A binder for this site has to cover a greasy, aromatic surface without leaving the charges in and around it unanswered. The target, the KOW domain-containing protein from bacteria, shows phenylalanines, an isoleucine and valines there, with an acid and two arginines among them. The starting binder was a nanobody. Every pose and binding outcome below was computed from modeled structures, and none has been tested by experiment. Numbering runs sequentially along each chain.

Target sequence: MAPGALADSEVEDVLRRVDAAAVEPRPKLVFAVGQKVKIVDGPFRDFTGTVEEFNPERSRVKVSLSIFGRPVPVVLEPVQLEAA
Starting nanobody: QVQLVESGGGLAQAGGSLRLSCAASGRTSSIVLYAWFRQPPGKEREFVAAGFRRSDGTYYADSVKGRFTISRDNAKNTVYLQMNSLKPEDTAVYYCAAAARVVGSPTEFESYWGQGTQVTVSS

Predicted structure:
């Protein structure tokens, strides 16, 4: 007795291809005040800091660098940052 | 490793100008960022300005924007702070600082500090 497994297998394969080809929308980059971050792009690359303000409408994150033992405020874009 | 020596402090009148220098020596090629800080009488050390050794970005505390300018001369391993339109509130010990990459840990930084130079602005 030949089951209909080929038809189910083909449907599952198409769904896996659709799922594998699905690209999530670019995630909203969200940063909380007090969050530790690492800078991954630009001249501050590899510095770490703490988020002081986040303005997502202007694509601006104010970060206090964690060097010098004193706040050094810089303004960066969210795409330059990752959670530390 | 890195040594920093400030100079150019002194007494100025309100509305006047001074130029501070910070000469760096040692492993200066590892420096990524220079900064100026100041400590007013009875207050904590506060950020004034920062600039890069190899790029043109500059950053200023709101209290000095438009009056102070950080610059550098990499051939002399020297960073400068041009202070114009001085106010009595600018009276402080001014410190040069540098962030340098750590040998063997290239994503880590160490900070280095000068001994400070006094700036006094009278009315």
């Amino acid at each position: 007795m030949a089951p209909g497994a080929l038809a189910d297998s083909e449907v599952e394969d198409v769904l896996r291809r659709v799922d594998a080809a699905a690209v999530e929308p670019r995630p909203k980059l969200v940063f909380a005040v007090g969050q530790k971050v690492k800078i991954v792009d630009g001249p501050f690359r590899d510095f770490t800091g703490t988020v002081e303000e986040f303005n997502p409408e202007r694509s601006r994150v104010k970060v206090s660098l964690s060097i010098f033992g004193r706040p050094v405020p810089v303004v960066l874009e969210p795409v330059q940052l990752e959670a530390a | 490793q890195v040594q920093l020596v400030e100079s150019g402090g002194g007494l100025a009148q309100a509305g006047g100008s001074l130029r501070l220098s910070c000469a760096a020596s040692g492993r200066t090629s590892s420096i990524v960022l220079y900064a100026w800080f100041r400590q007013p009488p009875g207050k904590e050390r506060e950020f004034v300005a920062a600039g890069f050794r190899r790029s043109d970005g500059t950053y200023y505390a709101d209290s000095v924007k438009g009056r102070f300018t950080i610059s550098r001369d990499n051939a002399k391993n020297t960073v400068y702070l041009q202070m114009n339109s001085l106010k009595p509130e600018d009276t402080a010990v001014y410190y040069c600082a540098a962030a340098a990459r750590v040998v063997g840990s290239p994503t880590e930084f160490e900070s280095y500090w000068g001994q400070g130079t006094q700036v006094t602005v009278s009315s």

On the target, F44, F47, I67, F68, V72 and V74 formed most of the greasy surface, P43 lay at its edge, and D46, R45 and R70 supplied the charge. The starting binder met the surface with L33, F37, F109 and W113, among others. Its R101 paired with the target's D46, and its E44 with the target's R70.

The first candidate carried V102K, in CDR3, where V102 had no steady contact with the target. The edit was predicted to enhance binding, and the candidate became the incumbent. K102 made no steady contact either, so the contacts do not explain the gain.

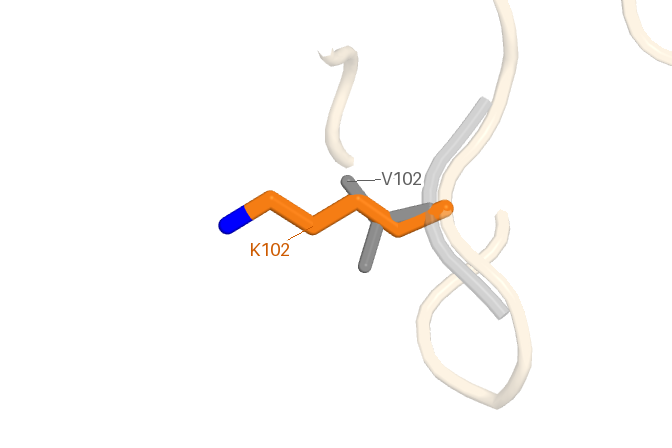
Close-up of V102K, with the old side chain in gray and the new one in orange; no target residue, which would be blue, is close enough to be drawn. Dashes in these pictures mark polar contacts in a single prediction; some don't hold up in repeat predictions, and the text doesn't count them.

The next candidate tested G57S in CDR2, where G57 had touched nothing steadily. It was predicted to underperform the incumbent, which was kept. S57 rested against the target's P43, but this added contact evidently brought no predicted benefit, and the contacts do not show why.

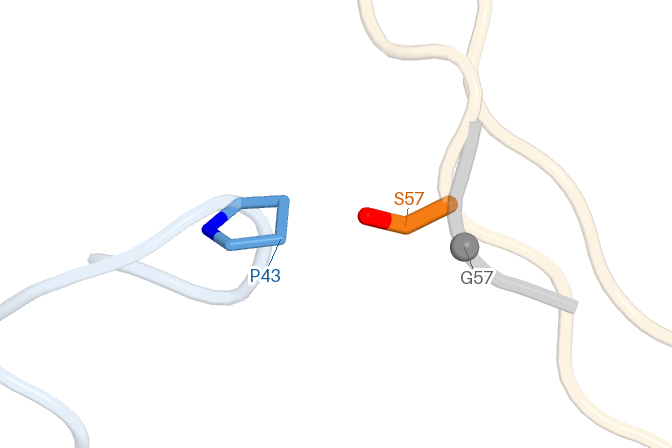
Close-up of G57S beside the target's P43.

S111Y came next, in CDR3, where the small S111 lay against I67 and F68 of the target. Predicted binding moved sharply downward, and the incumbent stayed. Y111 still reached I67 and F68, but V32 lost F47, while A99 and F109 both lost I67. The larger ring probably disturbed its neighbors' packing.

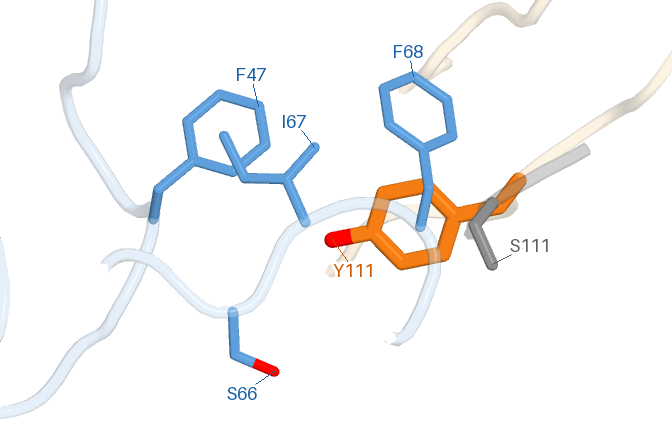
Close-up of S111Y with the target's F47, S66, I67 and F68.

A double edit, K102P + S111F, followed. K102 had no steady contact, and S111 again lay against I67 and F68. With both edits modeled, the complex was predicted to be strongly destabilized, and the incumbent was retained. No reliable placement emerged for either new residue. Bulk at 111 may again have been hard to fit, but the pair cannot be separated.

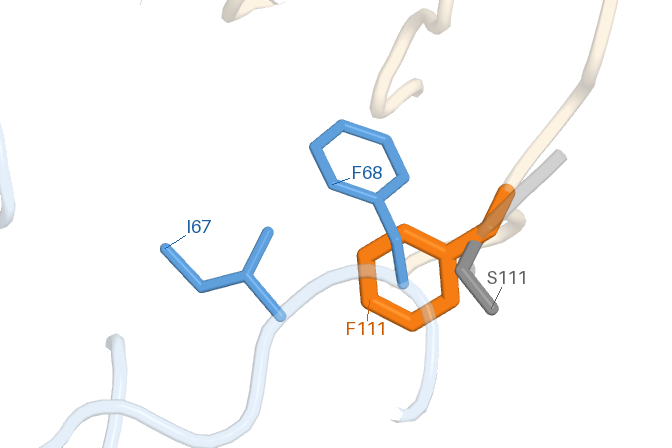
Close-up of S111F with the target's I67 and F68.

F109Y changed a CDR3 phenylalanine that had packed against D46, F47 and I67 of the target. Affinity was predicted to fall by a large margin, so the edit was dropped. The pose became uncertain. The added hydroxyl probably suited this largely greasy contact poorly.

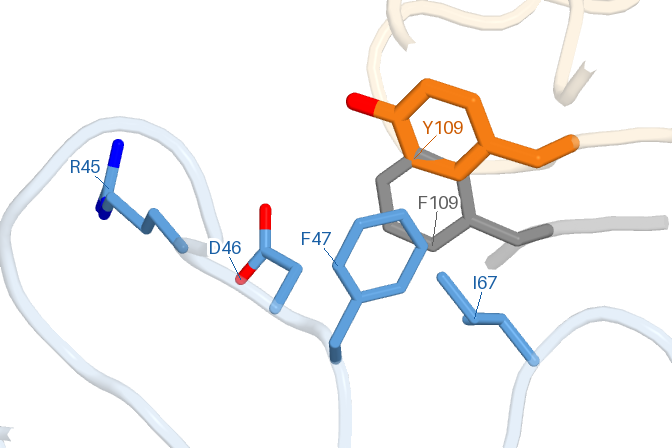
Close-up of F109Y with the target's R45, D46, F47 and I67.

A35P + Y59F paired a CDR1 edit with a CDR2 edit. A35 had touched F68, and Y59 had covered F44 and V74. Together they appeared in the model to impair binding severely, and the incumbent stood. Neither new side chain could be placed with confidence. Proline's rigid ring may have disturbed the loop, though Y59F could equally have contributed.

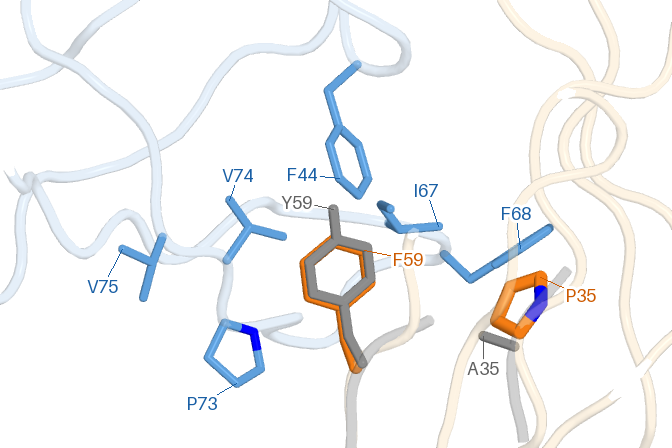
Close-up of A35P and Y59F with the target's F44, I67, F68, P73, V74 and V75.

A97D put an acid at a CDR3 position where the small A97 had sat against F68. This candidate was predicted to fall far behind the incumbent, which remained in place. The model gave no dependable position for D97. A likely reason is the cost of burying a negative charge against an aromatic ring.

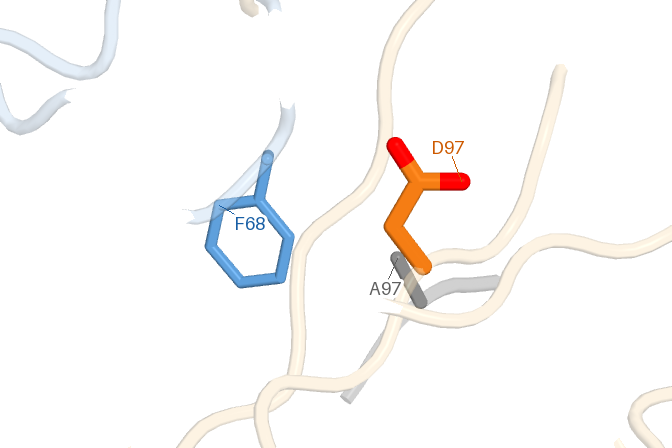
Close-up of A97D with the target's F68.

V103A trimmed another CDR3 residue, one with no steady contact. For this edit the predicted direction of binding was flat, and the incumbent was not replaced. A103 was just as detached from the target, which fits a position where side-chain size matters little.

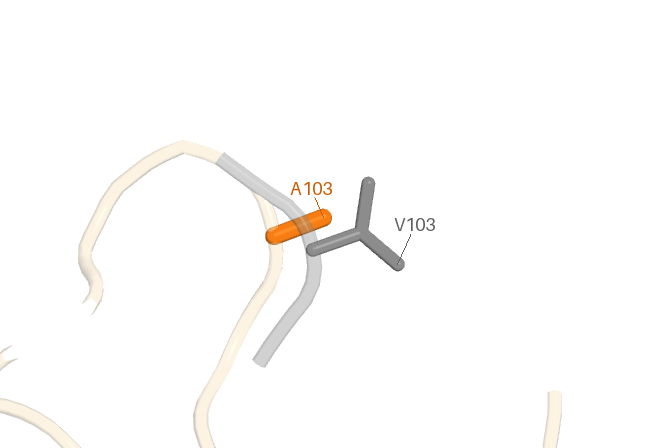
Close-up of V103A, with no target residue close enough to be drawn.

L33I exchanged one greasy CDR1 side chain for another of the same size but different shape. L33 had packed against F44, F47 and F68. The modeled complex was strongly destabilized, and the incumbent held. I33 kept all three of those contacts, but F37 lost V72, and F109 and S111 lost I67. The S111 side chain gained a hydrogen bond to the backbone of F68, which evidently did not compensate. The changed side-chain shape probably fitted less well among its neighbors.

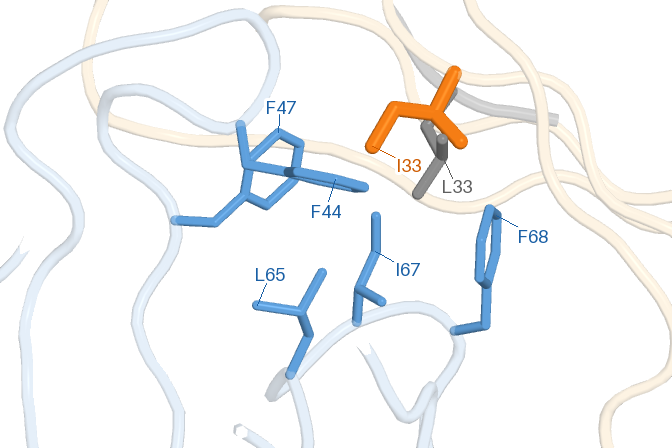
Close-up of L33I with the target's F44, F47, L65, I67 and F68.

F52S replaced a large CDR2 aromatic that had lain on P43 and F44. Affinity was predicted to rise, and the candidate became the new incumbent. S52 kept P43 but gave up F44, while L33 gained P43. The binder's R45 now packed on the target's R70 despite their like charges. Removing the bulky ring may have let the surrounding surfaces settle together better, although several other contacts were lost.

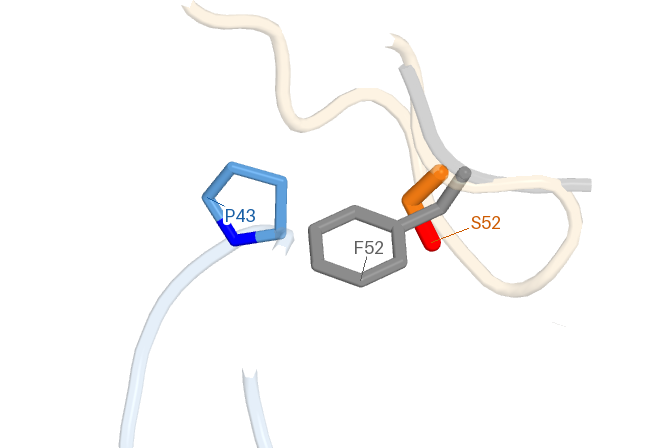
Close-up of F52S beside the target's P43, with the old binder laid onto the new pose.

A97G + S111Y returned to position 111 in this changed background. A97 had touched F68. S111 had also packed on F68, and its side chain had hydrogen-bonded to the backbone of I67. The pair appeared in the model to enhance binding, and the candidate became the incumbent. Y111 spread over F47, I67 and F68, while G97 made only slight contact with F68. The smaller residue at 97 may have helped make room for the tyrosine. S111Y had failed alone earlier, but position 52 had also changed since then, so the cause remains open.

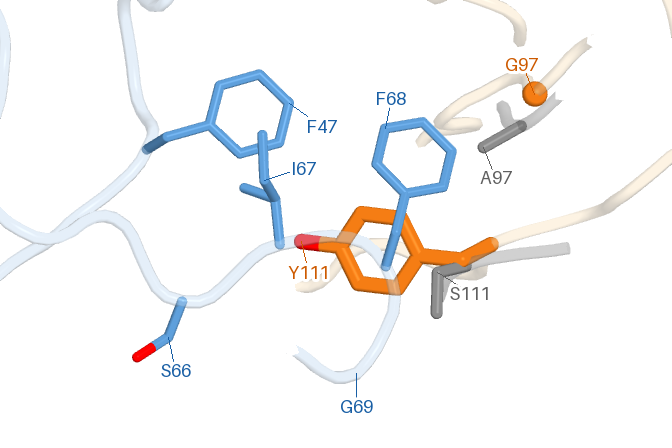
Close-up of A97G and S111Y with the target's F47, S66, I67, F68 and G69.

S52F + R54N restored the earlier phenylalanine and removed a charge from CDR2. S52 had touched P43. R54 had formed a salt bridge with D46, and its side chain had hydrogen-bonded to the backbone of the target's R45. The candidate was predicted to fall far short of the incumbent, which was kept. F52 regained F44, but N54 held nothing steadily. Losing the charge pair with D46 is a plausible cause, though the restored bulk at 52 may also have counted.

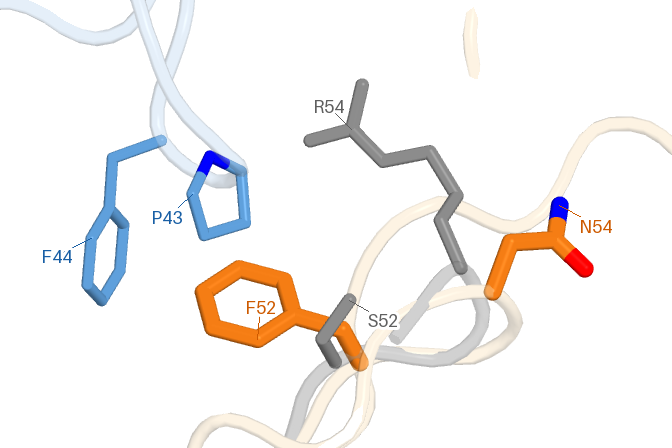
Close-up of S52F and R54N with the target's P43 and F44, and with the old binder laid onto the new pose.

G97K placed a long, charged side chain where G97 had only brushed F68. The predicted direction was steeply downward, and the incumbent stayed. The pose was no longer trustworthy. As with A97D, a charge beside this aromatic ring was probably unwelcome, and lysine also added bulk.

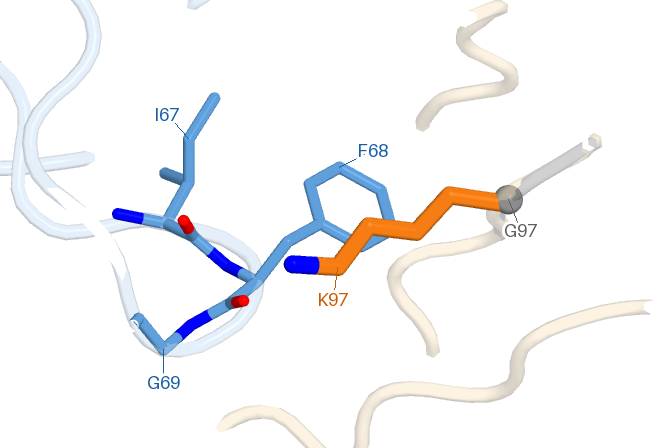
Close-up of G97K with the target's I67, F68 and G69, the variant laid onto the earlier design's pose.

Y111W swapped one aromatic for a larger one at a position where Y111 covered F47, I67 and F68. The modeled complex was strongly destabilized, so the edit was not carried forward. W111 touched the same three residues, and F37 even gained I67. The contacts therefore do not explain the loss, though the extra size may have strained the fit.

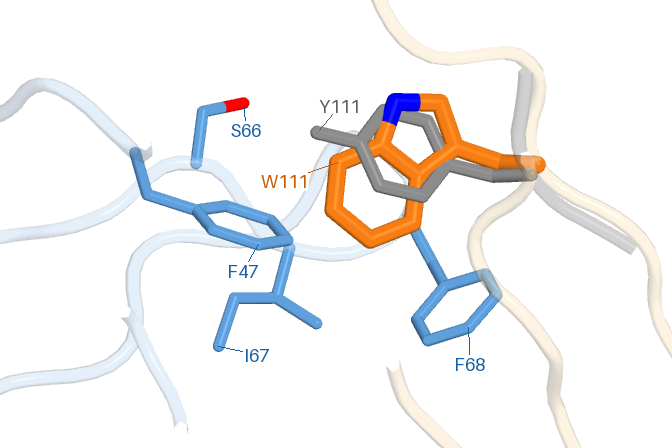
Close-up of Y111W with the target's F47, S66, I67 and F68.

V103A was then tried again, now in the updated background, where V103 still had no steady contact. Predicted affinity was again level, and the incumbent was unchanged. A103 also made no steady contact, in keeping with a tolerant position.

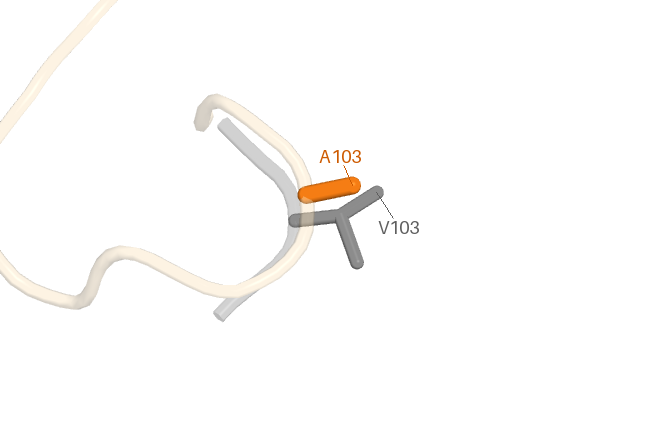
Close-up of V103A in the later background, with no target residue close enough to be drawn.

Y111D replaced the tyrosine over F47, I67 and F68 with a small acid. It appeared in the model to impair binding, and the incumbent was kept. The D111 side chain hydrogen-bonded to the backbone of F68 and G69, but packing on F47 and I67 was gone. Polar bonds probably did not repay the lost aromatic cover.

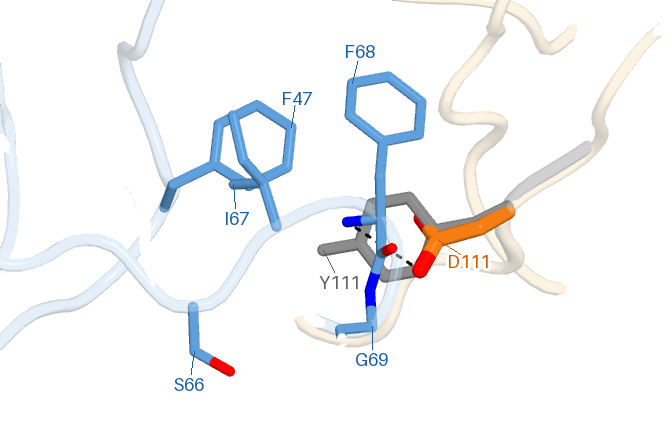
Close-up of Y111D with the target's F47, S66, I67, F68 and G69.

A99F + F109I enlarged one CDR3 residue and reduced another. A99 had touched F47, and F109 had packed on D46 and F47. The candidate was predicted to trail the incumbent by a wide margin and was set aside. The model did not settle on a pose. Crowding at 99 and a lost aromatic ring at 109 are both plausible causes, and they cannot be told apart.

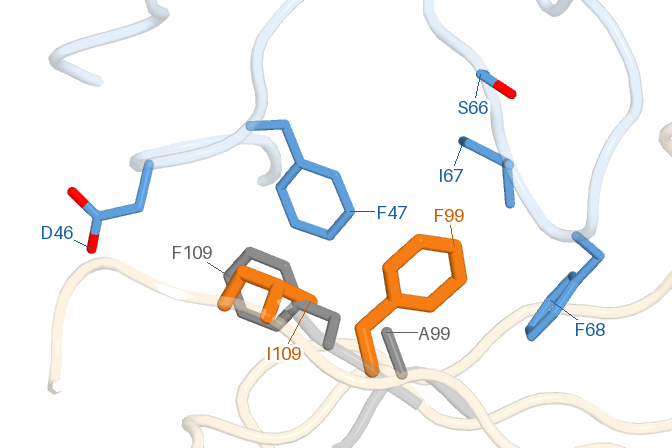
Close-up of A99F and F109I with the target's D46, F47, S66, I67 and F68.

The last candidate, A50P + Y111K, changed a CDR2 alanine resting on F44 and the tyrosine over F47, I67 and F68. Predicted binding went sharply downward, and the incumbent remained. Neither replacement had a reliable position. Trading an aromatic for a charge on this greasy patch probably hurt, but A50P may share the blame.

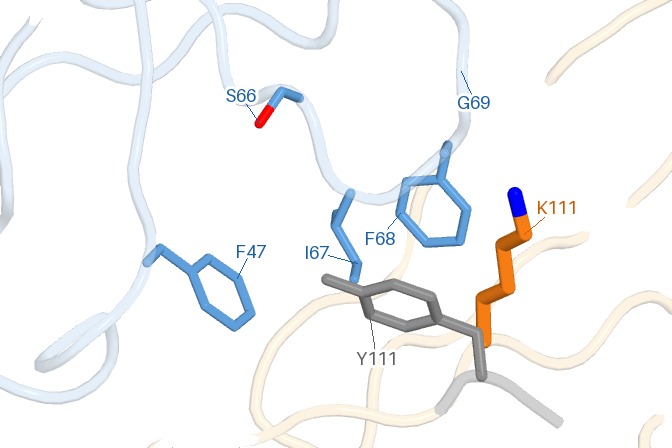
Close-up of Y111K with the target's F47, S66, I67, F68 and G69.

The best design overall was therefore the incumbent carrying V102K, F52S, A97G and S111Y, predicted to bind far better than the starting nanobody.

Final nanobody: QVQLVESGGGLAQAGGSLRLSCAASGRTSSIVLYAWFRQPPGKEREFVAAGSRRSDGTYYADSVKGRFTISRDNAKNTVYLQMNSLKPEDTAVYYCGAAARKVGSPTEFEYYWGQGTQVTVSS

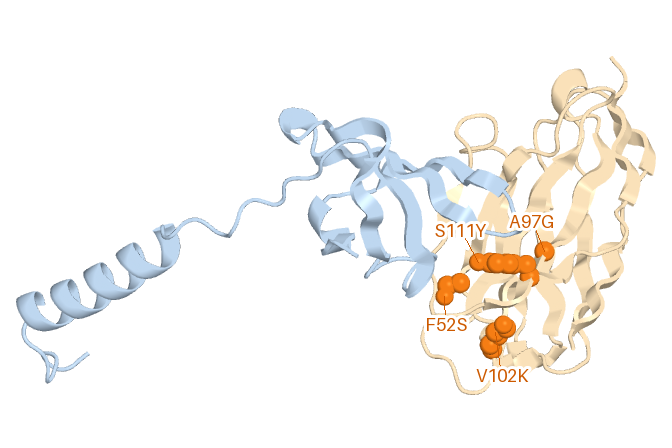
The whole final complex, with the target in pale blue, the binder in pale orange and the side chains that differ from the start as orange spheres.

The predictions favor a binder that covers F44, F47, I67 and F68 with closely fitted greasy and aromatic side chains. L33 and F109 carried much of this surface: isoleucine at 33 and tyrosine at 109 were both predicted to be costly. Position 111 favored tyrosine only in the later background, alongside G97 and S52, and there tryptophan and aspartate both fell behind. Position 97, facing F68, appears to need a very small, uncharged residue. At 52, small serine was favored over phenylalanine, though the reverse edit was tested only together with R54N. Around the greasy center, R101 and R54 answered D46 with opposite charge, and keeping both seems prudent, although R101 was never varied and R54 never alone. Position 103 tolerated trimming, while the benefit of K102 remains unexplained. What to avoid is charge facing F68, added bulk where the packing is already close, and proline at 35 or 50, where the evidence comes only from paired edits.